Side-chain preferences of a minibinder against formylmethanofuran dehydrogenase

The surface covered by the binder lay mainly on a group of helices in formylmethanofuran dehydrogenase from Syntrophoarchaeum. It combined aromatic and aliphatic side chains with charged ones, and it extended over a connecting loop and outlying loop aspartates. The binder, an 86-residue miniprotein, met this surface chiefly through its first and third helices.

Target sequence: MEEYIARRLKGLEVGEEEREWLERAVDFHGHLCGGLIIGVRMGLLGLKELGVRRAKGEELLAIVENDTCAADGIQVVTGCTFGKGNFIFRDWGKMAATFYDRNKKRGVRISISPEALEKMREFREMIHKLLKEKGNLPFEEVFEEVRRELSGSNLEKKMEKTLLEMEDDKLFDVREVEIEAPAKARMFASVICEECGEAVMEPRARLKLGKIVCIPCLEG

Starting binder sequence: GRPFTWFDAFIYSQMFIEALEVYREHPEDVDPAIFRALERAYFDYAEANYPREKNPDDPEILAAFEVALAEYMRQMEEFFQRYIAQ

Modelled complex:
């Protein structure tokens, strides 16, 4: 893992703290990708903007707006996790996250800025050029030529370099927000489903003909 | 059979953006009905590629993606031949 990160970051300007978080994030996620880089950096900026440390409990909340690789980076860095219940998904498809300090009742929303997408614009212009140059070919051949040219262009690595090296205030837009934070996790016990024998949390148990069952057994 | 990749999705999105730019720059030269059919096909494909409700074992979801992608490619080919090809 450390050799993998060293190889992927060779020749790039990445701070030591950020590099350490990227290593931990890759160890969790399994590989380095643009989404993971965005998630780590977004999480670190959220902690910095709120003036808080990585959450040990539920004192910090994260609300993400897509369920891509960035979600893993945010979880690792911030300690806002699915299992703690302080990591919430809102399915809008946006590369954005809100971080909320429950103690100070202060939130910030961080999103990818238009400047961060400049390499995507270059890529689009390359596609445009290829479409004009190869417009006399059958459509499927044009598509395969576009794929071939773009795969050889090294644009993915250029995007990753930008995501690693661009300054926070160029990569992200940050604004303060007010939110209605959900309640902290509640305590409950488990019971045994009388049909399958598996443990089920009491709030998800049901009654079927006088027997305690899990929802799959109720519906089956 | 090549696996569907991020590059595929990105190229498909950029082809639609190219068509949108053609329509924006020369709205008087593009039949609006042809563009709206392409627009519908693109967003149907995009939704089918990442449905809000997921069931990885549901063959109807898998078939819907293949149908939506094929329809988007057909509409994109028609727009390409009419307004992009030289």
């Amino acid at each position: 893992m450390e050799e993998y990160i060293a190889r992927r970051l060779k020749g790039l300007e990445v701070g030591e703290e950020e590099r350490e978080w990227l290593e931990r994030a890759v160890d969790f996620h399994g590989h380095l990708c643009g989404g993971l880089i965005i998630g780590v950096r977004m999480g670190l900026l959220g902690l910095k903007e709120l003036g808080v440390r990585r959450a040990k409990g539920e004192e910090l909340l994260a609300i993400v707006e897509n369920d891509t690789c960035a979600a893993d980076g945010i979880q690792v860095v911030t300690g806002c996790t699915f299992g703690k219940g302080n990591f919430i998904f809102r399915d809008w498809g946006k590369m954005a996250a809100t971080f909320y300090d429950r103690n100070k009742k202060r939130g910030v929303r961080i999103s990818i800025s238009p400047e961060a997408l400049e390499k995507m614009r270059e890529f689009r212009e390359m596609i445009h050029k290829l479409l004009k140059e190869k417009g006399n070919l059958p459509f499927e051949e044009v598509f395969e030529e576009v794929r071939r040219e773009l795969s050889g262009s090294n644009l993915e690595k250029k995007m990753e370099k930008t995501l690693l090296e661009m300054e926070d205030d160029k990569l992200f837009d940050v604004r303060e927000v007010e939110i209605e934070a959900p309640a902290k996790a509640r305590m409950f016990a488990s019971v045994i489903c009388e049909e399958c024998g598996e443990a089920v949390m009491e709030p998800r148990a049901r009654l079927k003909l006088g027997k305690i069952v899990c929802i799959p057994c109720l519906e089956g | 059979g090549r696996p569907f990749t991020w590059f595929d999705a990105f190229i498909y999105s950029q082809m639609f953006i190219e068509a949108l730019e053609v329509y924006r720059e020369h709205p008087e030269d593009v039949d609006p009905a042809i563009f709206r059919a392409l627009e519908r096909a693109y967003f149907d494909y995009a939704e089918a590629n990442y449905p809000r409700e997921k069931n990885p074992d549901d063959p109807e979801i898998l078939a819907a993606f293949e149908v939506a992608l094929a329809e988007y490619m057909r509409q994109m080919e028609e727009f390409f031949q009419r307004y992009i090809a030289q």

All structures and binding outcomes described here were computed, and none was measured. Each mutant was made from, and compared with, the best design up to that point, termed the baseline. Substitutions always refer to the binder.

1. Q81W, in helix 3, was predicted to diminish binding. The original glutamine only grazed target F139, and the tryptophan could not be placed reliably, so the contacts offered no explanation. A large, rigid ring may have been difficult to accommodate at this edge of the interface. The starting design remained the baseline.

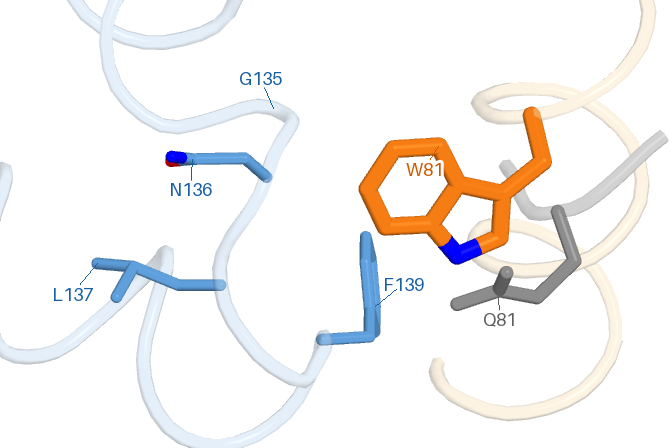
Q81W is shown with target G135, N136, L137 and F139, with the old side chain in gray, the new one in orange and the target residues in blue. Throughout, dashed lines are the polar contacts of just the one model drawn; the description keeps to bonds found in a majority of the models.

2. E18I, in helix 1, was predicted to boost binding greatly. The glutamate had hydrogen-bonded to target H128 and rested against H128 and L131, whereas the isoleucine lay against target R124, I127 and H128. Binder Q14 gained a hydrogen bond to target R124 and binder I84 reached target L131, although binder F80 lost contact with target G135. The site appeared to suit a nonpolar side chain, which could cover I127 and the aliphatic stem of R124 on the target without the cost of burying a charge. This mutant became the baseline.

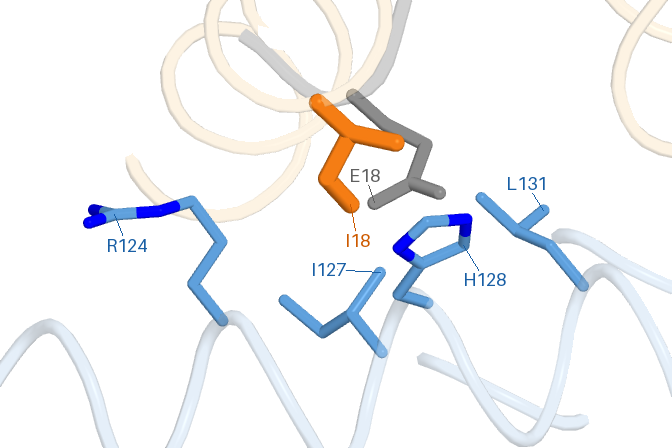
E18I is shown with target R124, I127, H128 and L131.

3. With I18Q, predicted binding diminished sharply. Glutamine touched target H128 and L131, much as glutamate had, and gave up the isoleucine's contacts with target R124 and I127. Target R124 also lost its hydrogen bond to binder Q14 and its contact with binder I17, and binder I84 parted from target L131. Because glutamine is neutral, the advantage of isoleucine probably came from its nonpolar surface and shape, beyond the mere removal of a charge. I18 was retained.

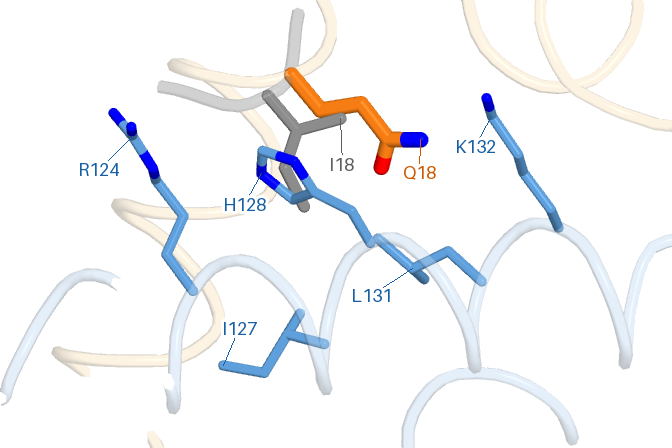
I18Q is shown with target R124, I127, H128, L131 and K132.

4. The helix 1 substitution F7L boosted predicted binding. Phenylalanine had contacted target L150, S151 and L155, and leucine kept L150 and S151 while exchanging L155 for R147. The neighboring binder residue W6 also settled against target E156 and M159. The smaller side chain may have let this end of the helix seat more favorably while keeping the patch hydrophobic. F7L joined E18I in the baseline.

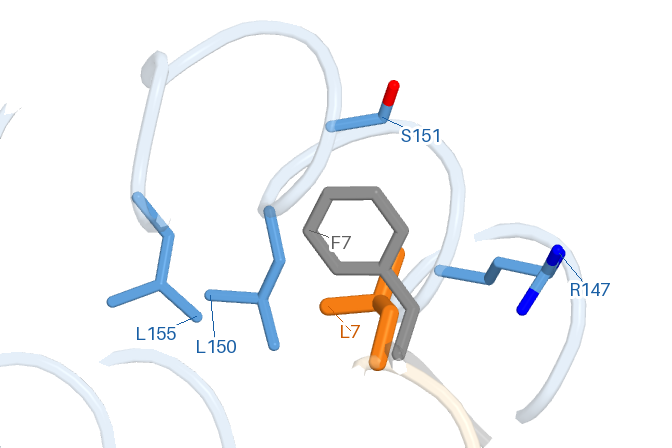
F7L is shown with target R147, L150, S151 and L155.

5. F80I, in helix 3, was predicted to boost binding. Both side chains lay against target L131, G135 and F139, so the differences arose elsewhere. In helix 1, binder D8, Y12 and M15 gained contacts with target F143, F139 and L131, respectively, while binder L7 lost target S151. One plausible reading was that a more compact hydrophobic residue filled the same site and allowed the adjacent helix to fit more closely. The baseline now carried F7L+E18I+F80I.

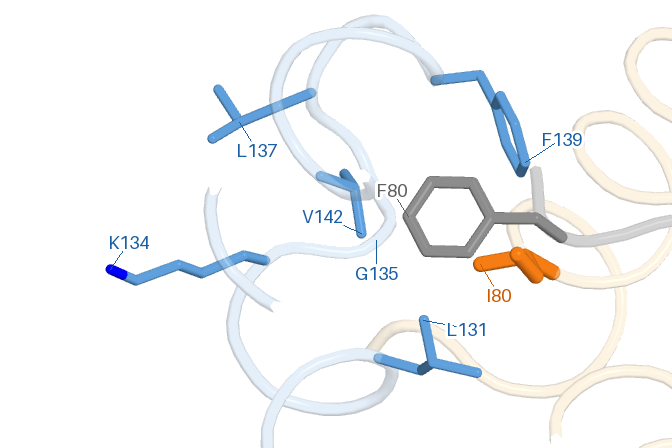
F80I is shown with target L131, K134, G135, L137, F139 and V142.

6. L20R left predicted binding essentially unchanged. Neither leucine nor arginine at this helix 1 position made a persistent contact with the target, which probably explained why so large a change in chemistry was tolerated. The substitution was not carried forward.

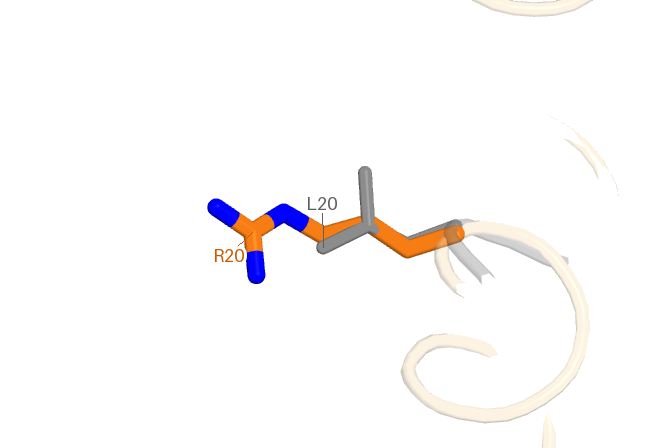
L20R is shown with no target residue near enough to be drawn.

7. Y12F, in helix 1, was predicted neither to boost nor to diminish binding. Phenylalanine rested against target F139 and F143 just as tyrosine had. The tyrosine hydroxyl therefore seemed to add little on this aromatic patch, and the baseline kept Y12.

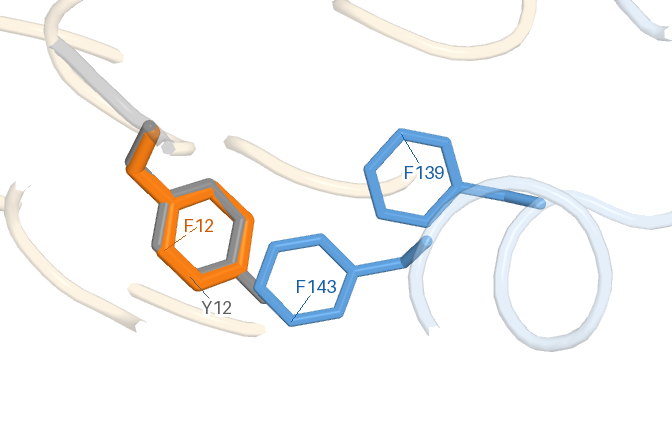
Y12F is shown with target F139 and F143.

8. Predicted binding held steady with Q81R. In the baseline, the glutamine only skimmed the target loop at G135, N136 and L137. Arginine formed a hydrogen bond to the backbone of target L137, while binder A85 lost its contact with target N136. A hydrogen bond at the rim must compete with water and may have brought little net benefit. The baseline was unchanged.

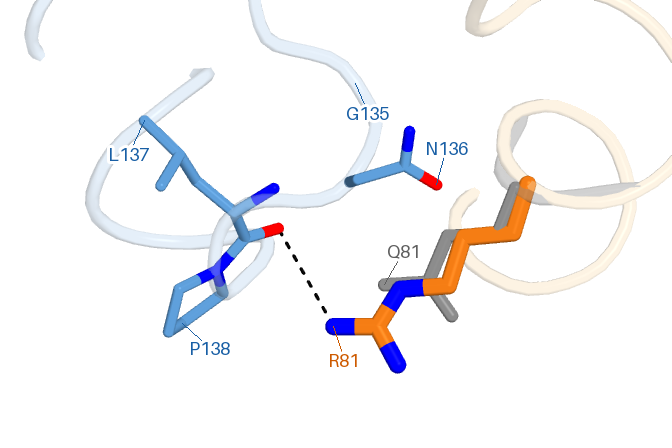
Q81R is shown with target G135, N136, L137 and P138.

9. R2S, in the loop before helix 1, had no appreciable effect on predicted binding. The arginine had formed a salt bridge with target E144, but it also lay against the like-charged target R147. Serine made no lasting contact, and the salt bridge between binder K54 and target D67 disappeared as well. Relief of repulsion may have offset the lost attraction, or these peripheral charge pairs may simply have contributed little. R2 stayed in the baseline.

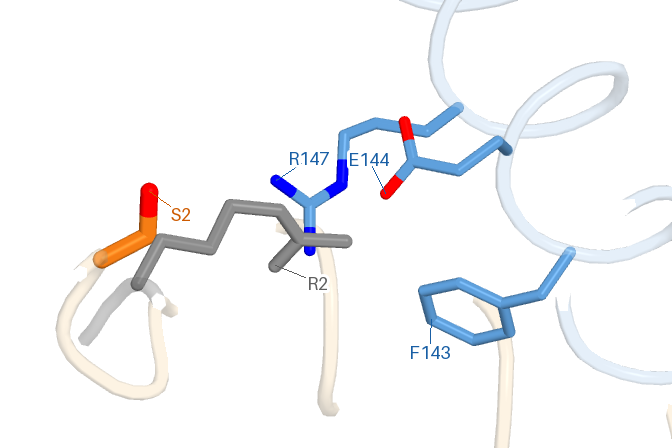
R2S is shown with target F143, E144 and R147.

10. The Q81L mutant was predicted to bind about as well as the baseline. Leucine made a definite contact with target N136, where glutamine had only brushed the loop, but it was not adopted. Neutral polar, charged and aliphatic residues had thus performed alike at binder position 81. The exception, tryptophan, suggested a limit on bulk, although it had been tested in the starting design.

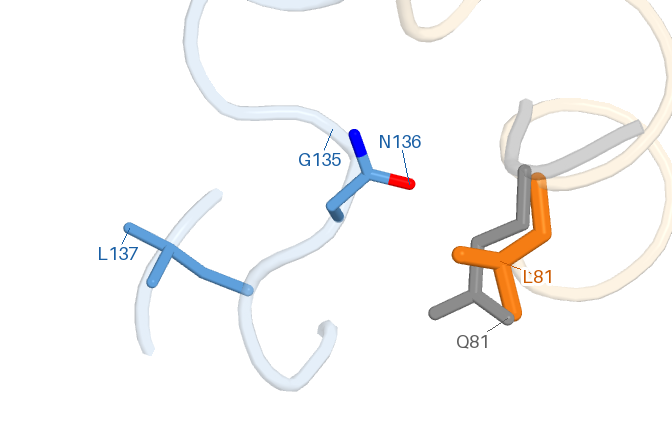
Q81L is shown with target G135, N136 and L137.

11. E21L, in helix 1, made little difference to predicted binding. The glutamate's salt bridge with target R124 gave way to a glancing contact between leucine and the same arginine. The attraction of this ion pair may have been largely canceled by the cost of stripping water from its charges. The baseline retained E21.

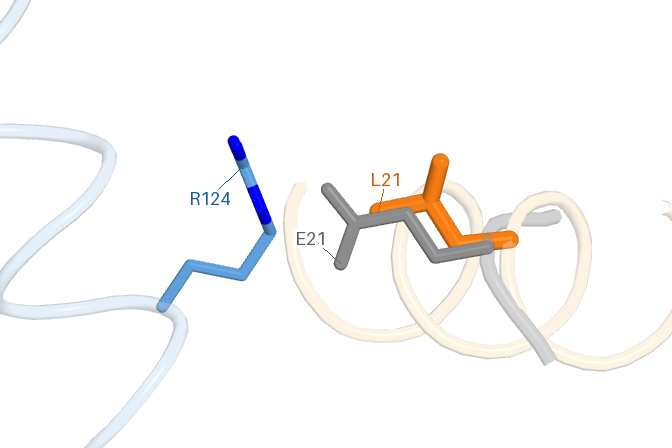
E21L is shown with target R124.

12. E21A also left predicted binding about where it was. Alanine lost the salt bridge to target R124 and made no stable contact in its place, and binder A85 no longer touched target N136. Together with the leucine mutant, this implied that neither charge nor bulk mattered much at binder position 21. The substitution was not kept.

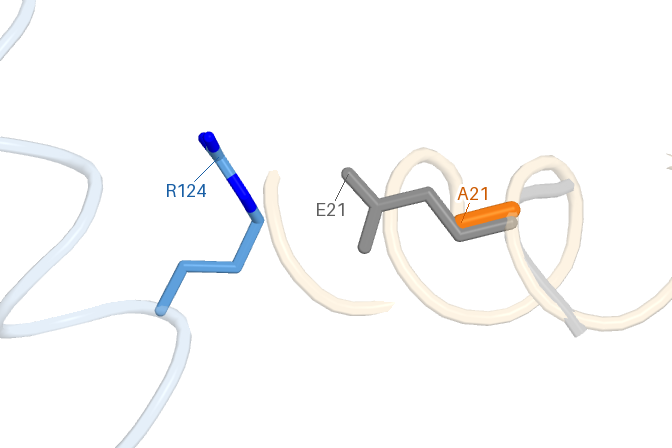
E21A is shown with target R124.

13. M76L, in helix 3, was neutral for predicted binding. Methionine and leucine both lay against target F139, and either of these similarly sized nonpolar side chains appeared adequate beside the ring. M76 remained in the baseline.

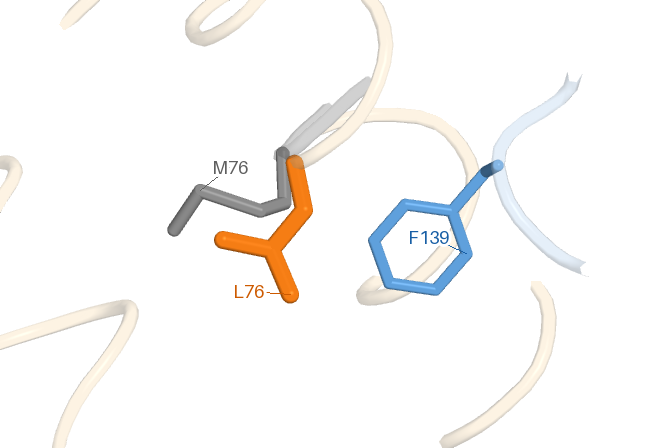
M76L is shown with target F139.

14. E77I, in helix 3, was predicted to diminish binding severely. The glutamate had both rested against target F139 and hydrogen-bonded to its backbone, whereas isoleucine kept the contact without the bond. Binder Y12 and M76 also lost their contacts with target F139, and binder Y50 no longer lay against target D67. Backbone amides at the start of a helix, where target F139 sat, are good partners for a carboxylate, so the glutamate may have held helix 3 in position and supported the surrounding packing. E77 was retained.

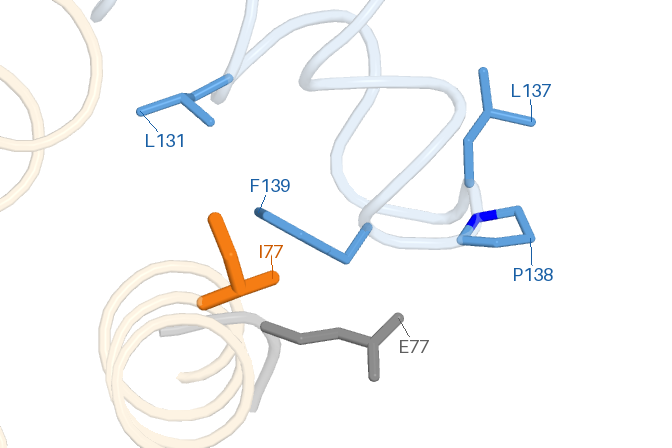
E77I is shown with target L131, L137, P138 and F139.

15. Y12L produced no clear change in predicted binding. Leucine maintained the tyrosine's contact with target F143 but did not reach target F139. Taken with Y12F, this suggested that nonpolar contact with target F143 was sufficient here and that an aromatic ring was optional. The baseline stood.

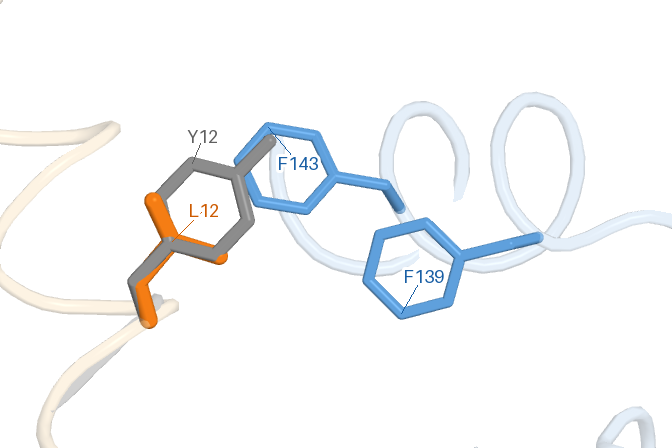
Y12L is shown with target F139 and F143.

The best design overall was F7L+E18I+F80I. It was predicted to bind far better than the starting design, and its interface was modelled with confidence.

Final binder sequence: GRPFTWLDAFIYSQMFIIALEVYREHPEDVDPAIFRALERAYFDYAEANYPREKNPDDPEILAAFEVALAEYMRQMEEFIQRYIAQ

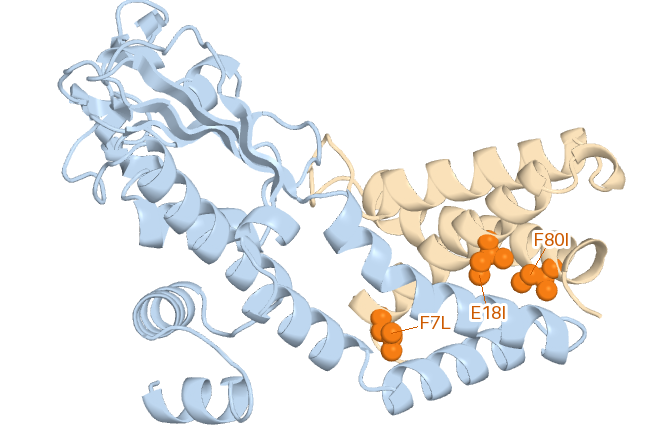
The whole final complex is shown with the target in pale blue, the binder in pale orange and the side chains of F7L+E18I+F80I as orange spheres.

The predictions favored a hydrophobic binder face supported by well-placed polar groups. On helix 1, binder W6, L7, F10, I11, Y12, M15 and I18 covered a nonpolar target surface that included F123, I127, L131, F139, F143, L150 and L155. On helix 3, binder M73, M76, E77 and I80 gathered around target F139. Binder D8 and Q14 added polar links to target R147 and R124, respectively, although these and several of the hydrophobic positions were never varied, so their importance was inferred from contacts alone.

Among the binder positions tested, the predictions most strongly favored a branched nonpolar residue, isoleucine, at 18 and a glutamate able to bond to the target backbone at 77. They also preferred compact aliphatic residues to phenylalanine, with leucine at 7 and isoleucine at 80. Positions 12 and 76 accepted other hydrophobic side chains, and positions 2, 20 and 21 were indifferent to the changes tried, even where salt bridges were lost. The choices to avoid, according to the predictions, were glutamate or glutamine at 18, tryptophan at 81, and a nonpolar replacement at 77 that sacrificed the hydrogen bond to the backbone of target F139.